# Substitutions in a minibinder against a DUF4145 protein

A phenylalanine on one of the target's helices meets both the first and third helices of the starting binder, amid hydrophobic residues, charges and loops. The target is a DUF4145 domain-containing protein from Morganellaceae, and the binder is an 80-residue miniprotein. Every structure here, like every gain, loss or lack of effect, is computed rather than measured.

Target sequence: MNTYTAPALNTDAFTCPHCNAFAHMNFSTLIDGNRYTGRKYFDDALISVCVRCKQIAMWSITNSRTDQEGNIYYQGSMVYPFAIRAPQPSDDMPDEIKKDYLEAASIYQKSPRGAVALLRLGLQKLCMHLGGEGKNINADLAKLAEDELVSKKLIRSADIIRIVGNNAVHPGTISDDDFDDVSFKLFALINMIVQQGITEPKEVDNMFGSLPEGPRQAAENRDKPKN

Starting binder: SYRKVFKELLKILAGKEGVEEKVEKLFKEKFPEEEILFALMTFKQGIDTIYKDGKISKEQYESYSKKLNFLIKKYEKEEQ

A model of the two together, with the target as the first chain:
């Protein structure tokens, strides 16, 4: 049961960008080992070593501070490995779908086939949330487009039709890289559907609720009972 | 793969000249014409993600987003 913990400075453990295990990290400073220039600590970089897989990450340090107890706190970011993570789920994603989404995000680099299965289930639930029947994702997307909840331009893509359908891979060419691509496209698609079908209508409703011509218009309408 | 295309995209986005044309050339090489819009939108989410993760600066993010959004708008208008 691995939850994702984003790599971060000033922590003892996070999800390793190489092996994807939640693991302890040994942080070390870098030293210029040139005998002729002497030994100098670089104050703009750190490494972290995963205790499980022994692989390193490199961090660029932009600032540091020391507290009264002598503890050092760094600001910076990881610059190696430059891993691309699954996009964060939309804030408006319903909780049931978000659970499947986040589980898929936690495993997709290690188990792309499992991630695809979870994302298809999440997408099916999202389509049902928006009014689909829950039997065929492509049919549900077509219905959502007829209902103007998603863009027709988006769902007409042959690539989308392929990745949400069953077993739409070329014969004789199946690899983990192909499932990585499908996983990332499904993450993106789910977020796009939430954006178009939930976030945008919600923002339109909030705009009308926030800025009706309403108090003045409603008062004027109150004064016209006769016609 | 997505990762390889994303690394190539980042190299192009960091460049100074002909960036939008080079991005478009990359996507036409890697994707069928009818899928380029979805691909652009997908990789835009990738750029958003690495910005939120602190992997690129605000200035880089704004520059990269402007270039990708220009192409996204172009392909939204050209879709049949």

Each round alters the baseline, the best design so far, and is compared with it. Substituted residues always belong to the binder, and the partners they contact to the target.

## The middle of the third helix

Round 1 combines p.Gln45Phe and p.Lys52Met, both in helix 3. Gln45 rests against Ala188 and hydrogen-bonds to its backbone and to Asn191, while Lys52 only grazes Gln88. The pair underperforms in silico, and no reliable pose emerges. Phenylalanine cannot make those side-chain bonds, although either substitution could be responsible.

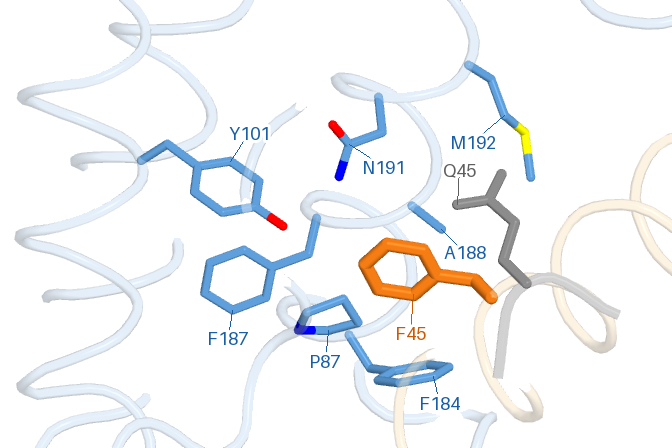
The p.Gln45Phe substitution near Ala188 and Asn191, with the old side chain gray, the new one orange and target residues blue. Each close-up shows one of several predicted models, with close polar atoms joined by dashes; some don't hold up in repeat predictions, and the text doesn't count them.

Round 2 tests p.Gln45Glu alone, changing the amide that bonds to Ala188 and Asn191 into a carboxylate. This is predicted to be strongly deleterious, and the binder's placement becomes uncertain. Glutamate has a similar shape but cannot donate a hydrogen bond to a backbone carbonyl, which may explain the loss.

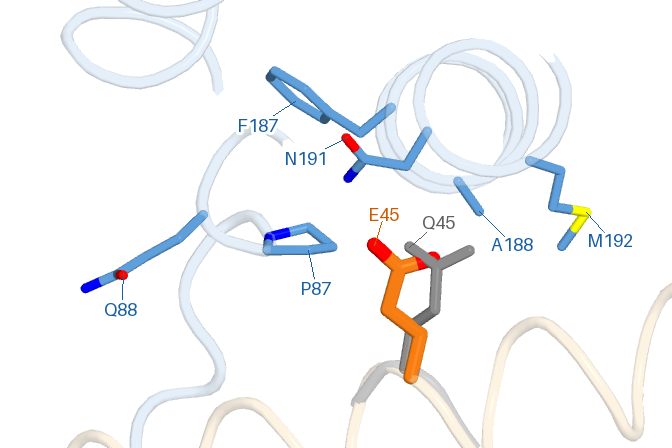
The p.Gln45Glu variant overlaid on the earlier pose, beside Ala188 and Asn191.

In round 3, p.Gln45Asn shortens the same side chain by one methylene. It is expected to hurt greatly, again leaving no dependable pose. Since the amide survives, reach appears to matter as well as chemistry.

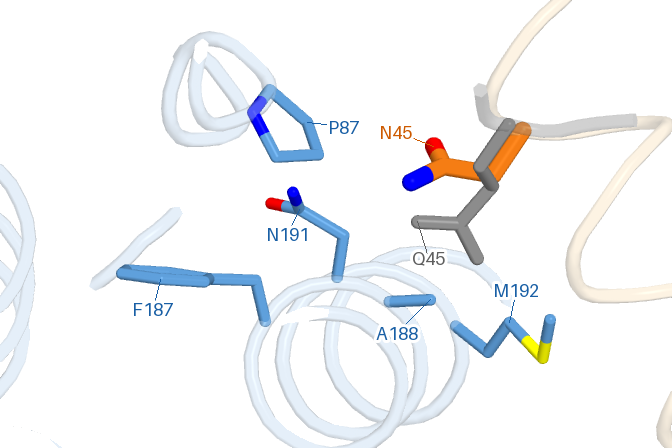
The p.Gln45Asn substitution near Ala188 and Asn191.

## The flanking helices and loops

Round 4 pairs p.Arg3Ile in helix 1 with p.Lys22Ala in helix 2. Arg3 forms a salt bridge with Asp180, whereas Lys22 has no consistent partner. The variant underperforms badly in silico and cannot be placed with confidence. Losing the salt bridge is the likelier cause, though it is not isolated.

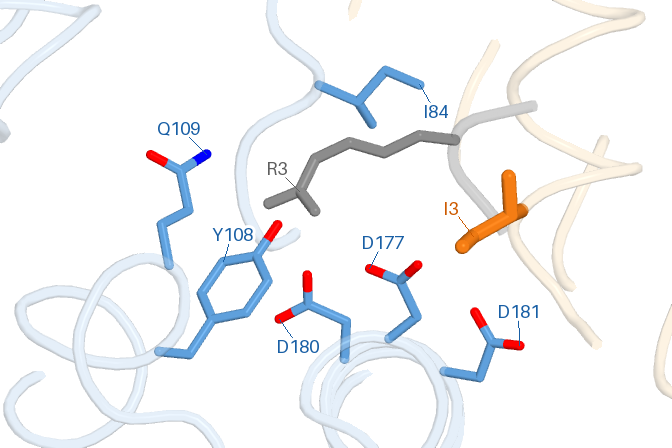
The p.Arg3Ile variant overlaid on the earlier pose, near Ile84, Tyr108 and Asp180.

Round 5 introduces p.Gly46Ala in helix 3 and p.Gln80Asn at the C-terminus, where the old residues merely brush Phe184 and Arg156, respectively. Together they are predicted to be beneficial, and both enter the baseline. Ala46 lightly touches Ile84 and Phe184, while Asn80 has no stable contact. Alanine may steady the helix, but the contacts explain little and neither substitution can be credited alone.

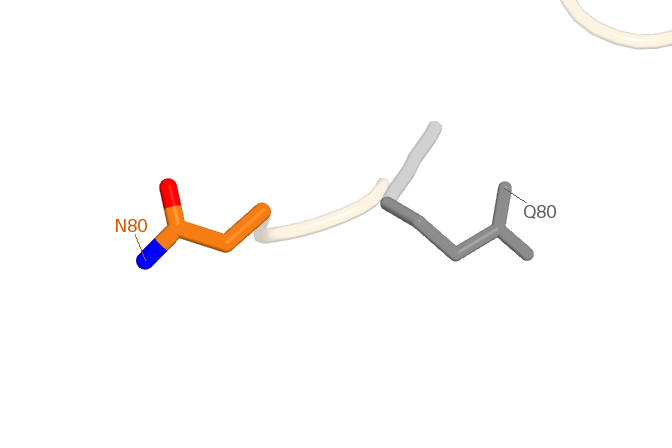
The p.Gln80Asn substitution, with no target residue close enough to draw.

Round 6 makes p.Lys55Gln in the loop after helix 3, where the lysine lies against Phe82. It is expected to help greatly and is carried forward. Gln55 keeps Phe82, adds Met78 and hydrogen-bonds to the backbone of Pro81. Binder Gly54 gains a backbone-to-backbone bond with Met78, and binder Arg3 settles against Asp180 and Phe184. A neutral amide probably suits this largely nonpolar patch and its exposed backbone better than a charge does.

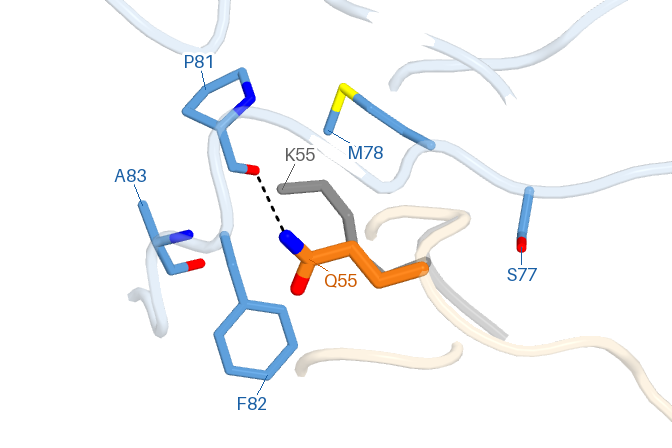
The p.Lys55Gln substitution near Met78, Pro81 and Phe82, with the old binder overlaid on the new pose.

## The helical face and its margins

Round 7 combines p.Glu35Val, early in helix 3, with p.Gln45Phe. Glu35 touches Asp159 and bonds to its backbone despite their like charges, and Gln45 bonds to Ala188 and Asn191. The combination is predicted to be very harmful. Val35 still meets Asp159, and Phe45 lies against Ala188, Asn191 and Met192, but the hydrogen bonds vanish and binder Arg3 loses its packing on Asp180 and Phe184. Nonpolar contact seems a poor replacement for these bonds.

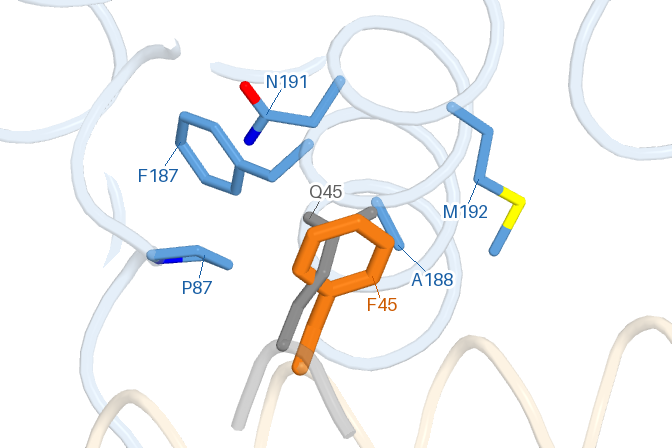
The p.Gln45Phe substitution among Ala188, Asn191 and Met192.

Round 8 brings p.Glu34Asp and p.Phe38Glu to helix 3. Glu34 just reaches Ser157, while Phe38 nestles among Leu154, Ile160, Lys185, Leu189 and Met192. The design falls far short of the baseline in silico, with no trustworthy pose. Burying a carboxylate in that mostly hydrophobic pocket is the probable cost, though the two effects are not separated.

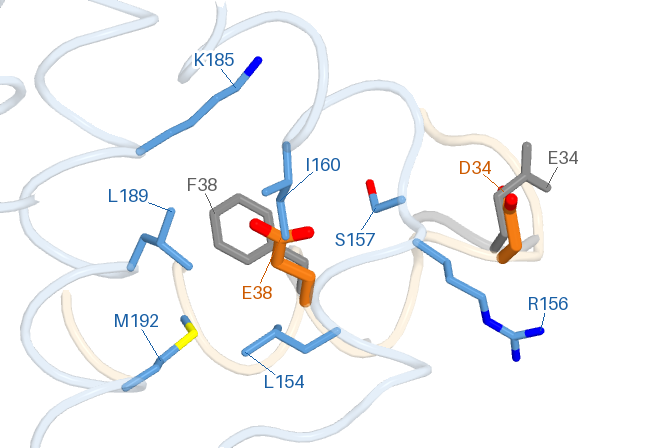
The p.Phe38Glu and p.Glu34Asp variant overlaid on the earlier pose, near Leu154, Ser157, Ile160 and Leu189.

In round 9, p.Glu76Arg reverses a charge in helix 4 that makes only glancing contact with Lys153. The change is predicted to be neutral and is not kept. Arg76 skims Gln196, and binder Lys7 loses contact with Phe82. The position seems too peripheral for its charge to matter much.

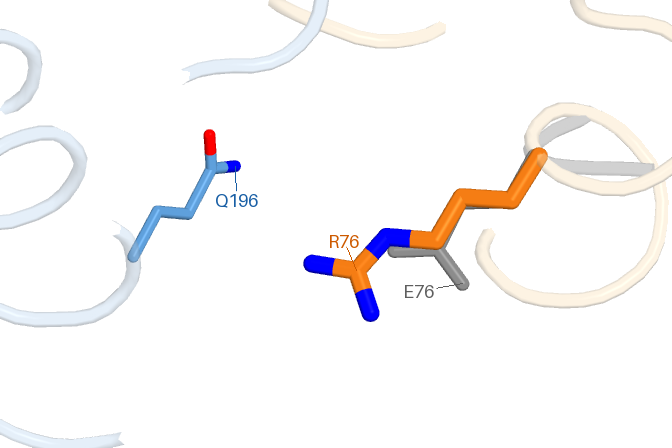
The p.Glu76Arg substitution near Gln196.

Round 10 joins p.Phe38Leu, in the pocket around Leu154 and Leu189, with p.Gln45Tyr, at the bonds to Ala188 and Asn191. They are expected to hurt severely, and the pose is unresolved. Leucine may underfill the pocket and tyrosine may crowd the amide's site, but their contributions cannot be told apart.

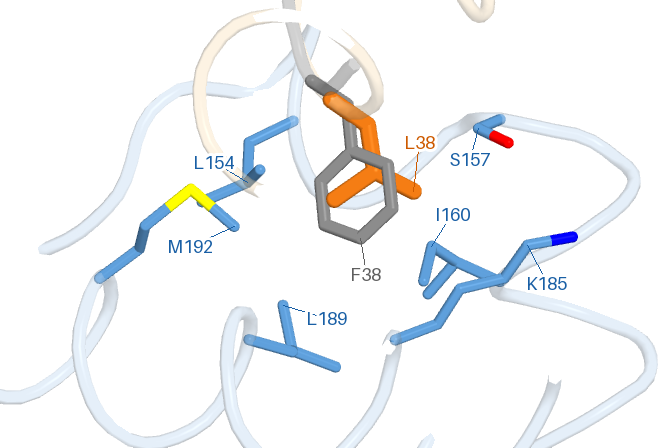
The p.Phe38Leu substitution near Leu154, Ile160, Leu189 and Met192.

Round 11 applies p.Glu34Val alone to the glutamate that grazes Ser157. The prediction is strongly deleterious. Val34 contacts Asp159 and binder Gln45 gains Pro87, but binder Glu35 loses its bond to the Asp159 backbone. Binder Tyr2 and Arg3 also lose their packing against Lys185 and Asp180, respectively. A branched, nonpolar residue may disturb the helix and shift the binder, since the old contact alone cannot explain so large an effect.

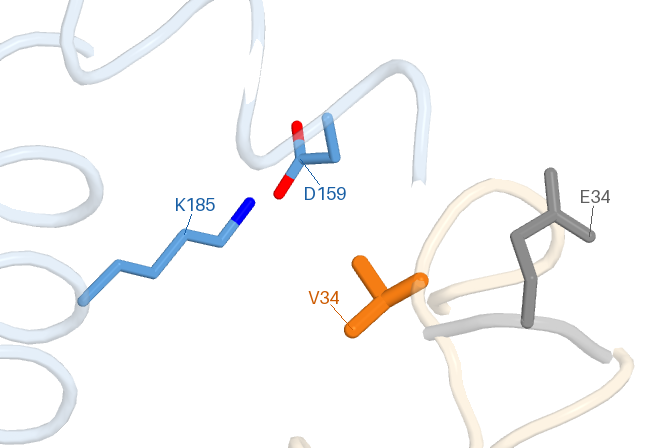
The p.Glu34Val substitution near Asp159 and Lys185, with the old binder overlaid on the new pose.

## The end of the third helix and the adjoining loop

Round 12 tests p.Thr49Glu, where the threonine sits against Arg85 and Pro87. It underperforms by a wide margin in silico. Glu49 keeps Pro87 and bonds to the backbone of Gln88, but leaves Arg85. Binder Gln45 loses its bond to Asn191, and binder Arg3 its packing on Asp180 and Phe184. The longer, charged side chain may displace the helix, costing more than its new bond returns.

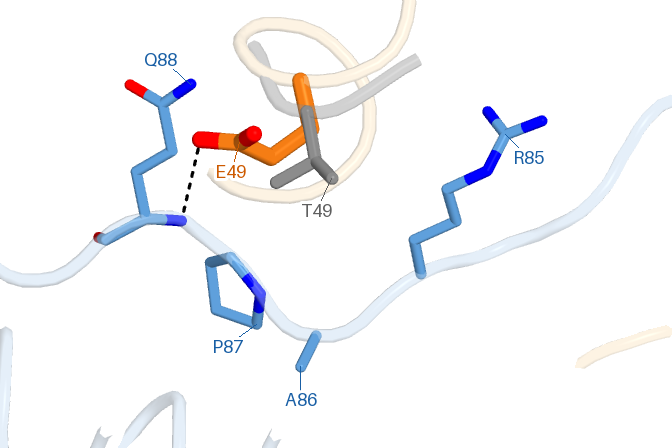
The p.Thr49Glu substitution beside Arg85, Pro87 and Gln88.

Round 13 couples p.Gln45Phe with p.Gly54Glu. Gln45 bonds to Ala188 and Asn191, and Gly54, in the loop, pairs its backbone with that of Met78. The result is predicted to be highly harmful, without a credible pose. The loss matches the other replacements of Gln45, so any need for glycine at 54 remains uncertain.

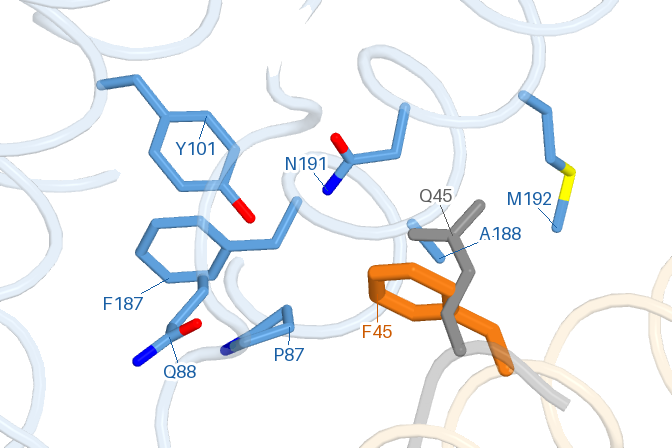
The p.Gln45Phe substitution near Pro87, Ala188 and Asn191.

Round 14 makes p.Lys52Arg in helix 3 and p.Glu78Lys in the binder's tail. Lys52 now hydrogen-bonds to Gln88, and Glu78 lightly touches Lys153. The pair outperforms the baseline in silico and replaces it. Arg52 retains the Gln88 bond, lies against Tyr4 and bonds to the backbone of Ala86, while Lys78 bonds to Lys153 through its own backbone. Binder Gln45 gains Pro87, although binder Asp53 loses a salt bridge with Arg85. Arginine's broad, donor-rich head plausibly suits this loop, but either substitution may supply the gain.

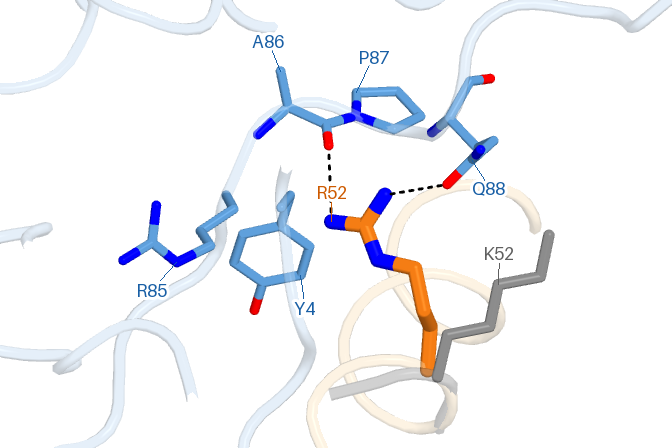
The p.Lys52Arg substitution among Tyr4, Ala86 and Gln88.

In round 15, p.Asp53Met replaces a helix 3 aspartate that touches and hydrogen-bonds to Tyr4. It is expected to hurt substantially. Met53 lies against Arg85 instead. Binder Tyr2 and Ala46 gain packing on Asp181 and Phe184, respectively, but binder Arg3 loses hydrogen bonds to Tyr108 and the Ile84 backbone. The short polar residue may help hold the whole binder in position.

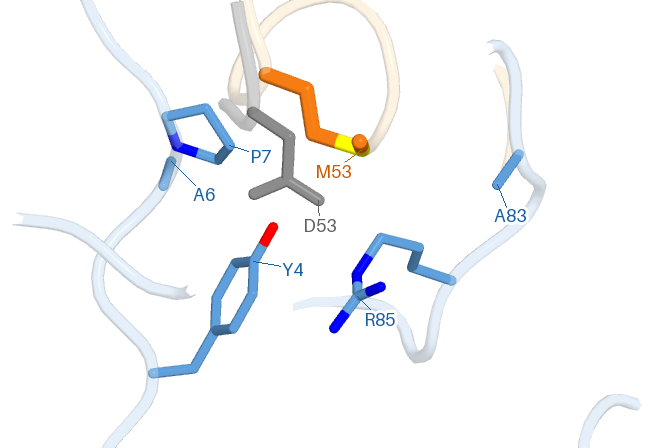
The p.Asp53Met substitution near Tyr4 and Arg85.

## The pocket and the surface around Phe184

Round 16 combines p.Phe38Met with the loop substitution p.Ile56Ala. Phe38 occupies the hydrophobic pocket, and Ile56 only brushes Ser77. The variant is predicted to be highly deleterious. Ala56 still brushes Ser77, while Met38 keeps the pocket contacts except Lys185, and binder Arg3 and Lys7 lose packing. A flexible chain may fill the pocket less well than a ring, though trimming Ile56 could also loosen the binder.

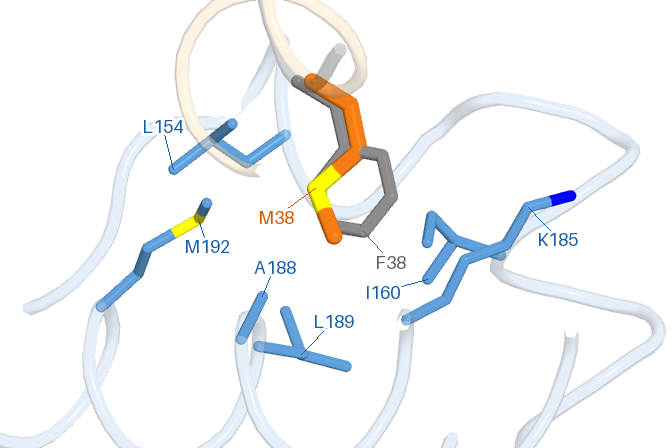
The p.Phe38Met substitution among Leu154, Ile160, Lys185, Leu189 and Met192.

Round 17 pairs p.Tyr2Asp in helix 1 with p.Thr42Tyr in helix 3. Tyr2 lies against Phe184 and Lys185, its backbone bonded to Asp181, and Thr42 meets Phe184 and Ala188. The design underperforms in silico. Asp2 keeps the backbone bond and forms a salt bridge with Lys185, but sits near the like charge of Asp181. Tyr42 contacts Lys185 instead of its old partners, and binder Arg3 loses its bonds to Ile84 and Tyr108. Both new residues leave Phe184, which may outweigh the added salt bridge.

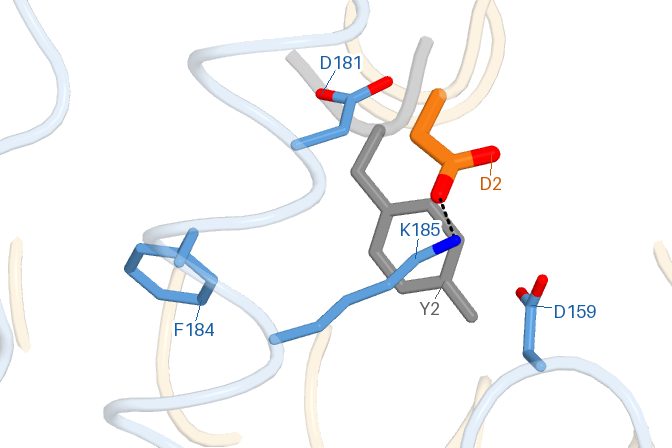
The p.Tyr2Asp substitution near Asp181, Phe184 and Lys185.

## The interface as a whole

The best design is that of round 14, carrying p.Gly46Ala, p.Lys52Arg, p.Lys55Gln, p.Glu78Lys and p.Gln80Asn. It far outperforms the starting binder in silico, and its interface is predicted with confidence.

Final binder: SYRKVFKELLKILAGKEGVEEKVEKLFKEKFPEEEILFALMTFKQAIDTIYRDGQISKEQYESYSKKLNFLIKKYEKKEN

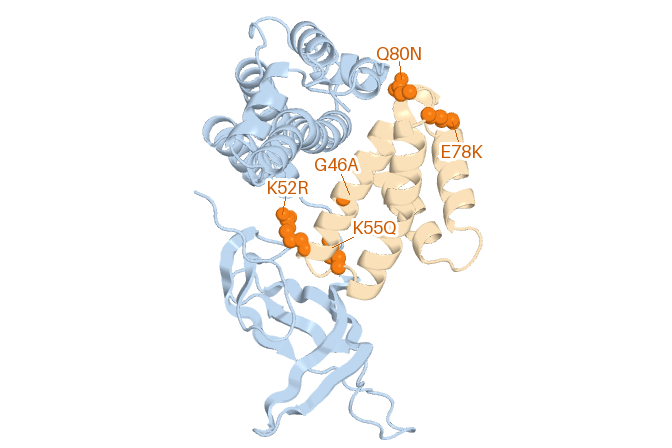
The final complex, target pale blue and binder pale orange, with side chains that differ from the start as orange spheres.

The predictions favor a binder with glutamine at 45, long enough to bond to target Ala188 and Asn191, and phenylalanine at 38, in the pocket around target Leu154 and Leu189. Binder Tyr2, Arg3 and Thr42 cover target Phe184, with Arg3 also pairing with target Asp180. Positions 2, 3, 38 and 42 are only changed in pairs, so their preferences are less certain.

Toward the target's loops, the predictions favor a neutral amide at binder position 55, compact polar residues at 49 and 53, and probably arginine at 52. They argue against a shorter, acidic or aromatic residue at 45, a charged or smaller one at 38, valine at 34, and new contacts gained at the expense of established hydrogen bonds.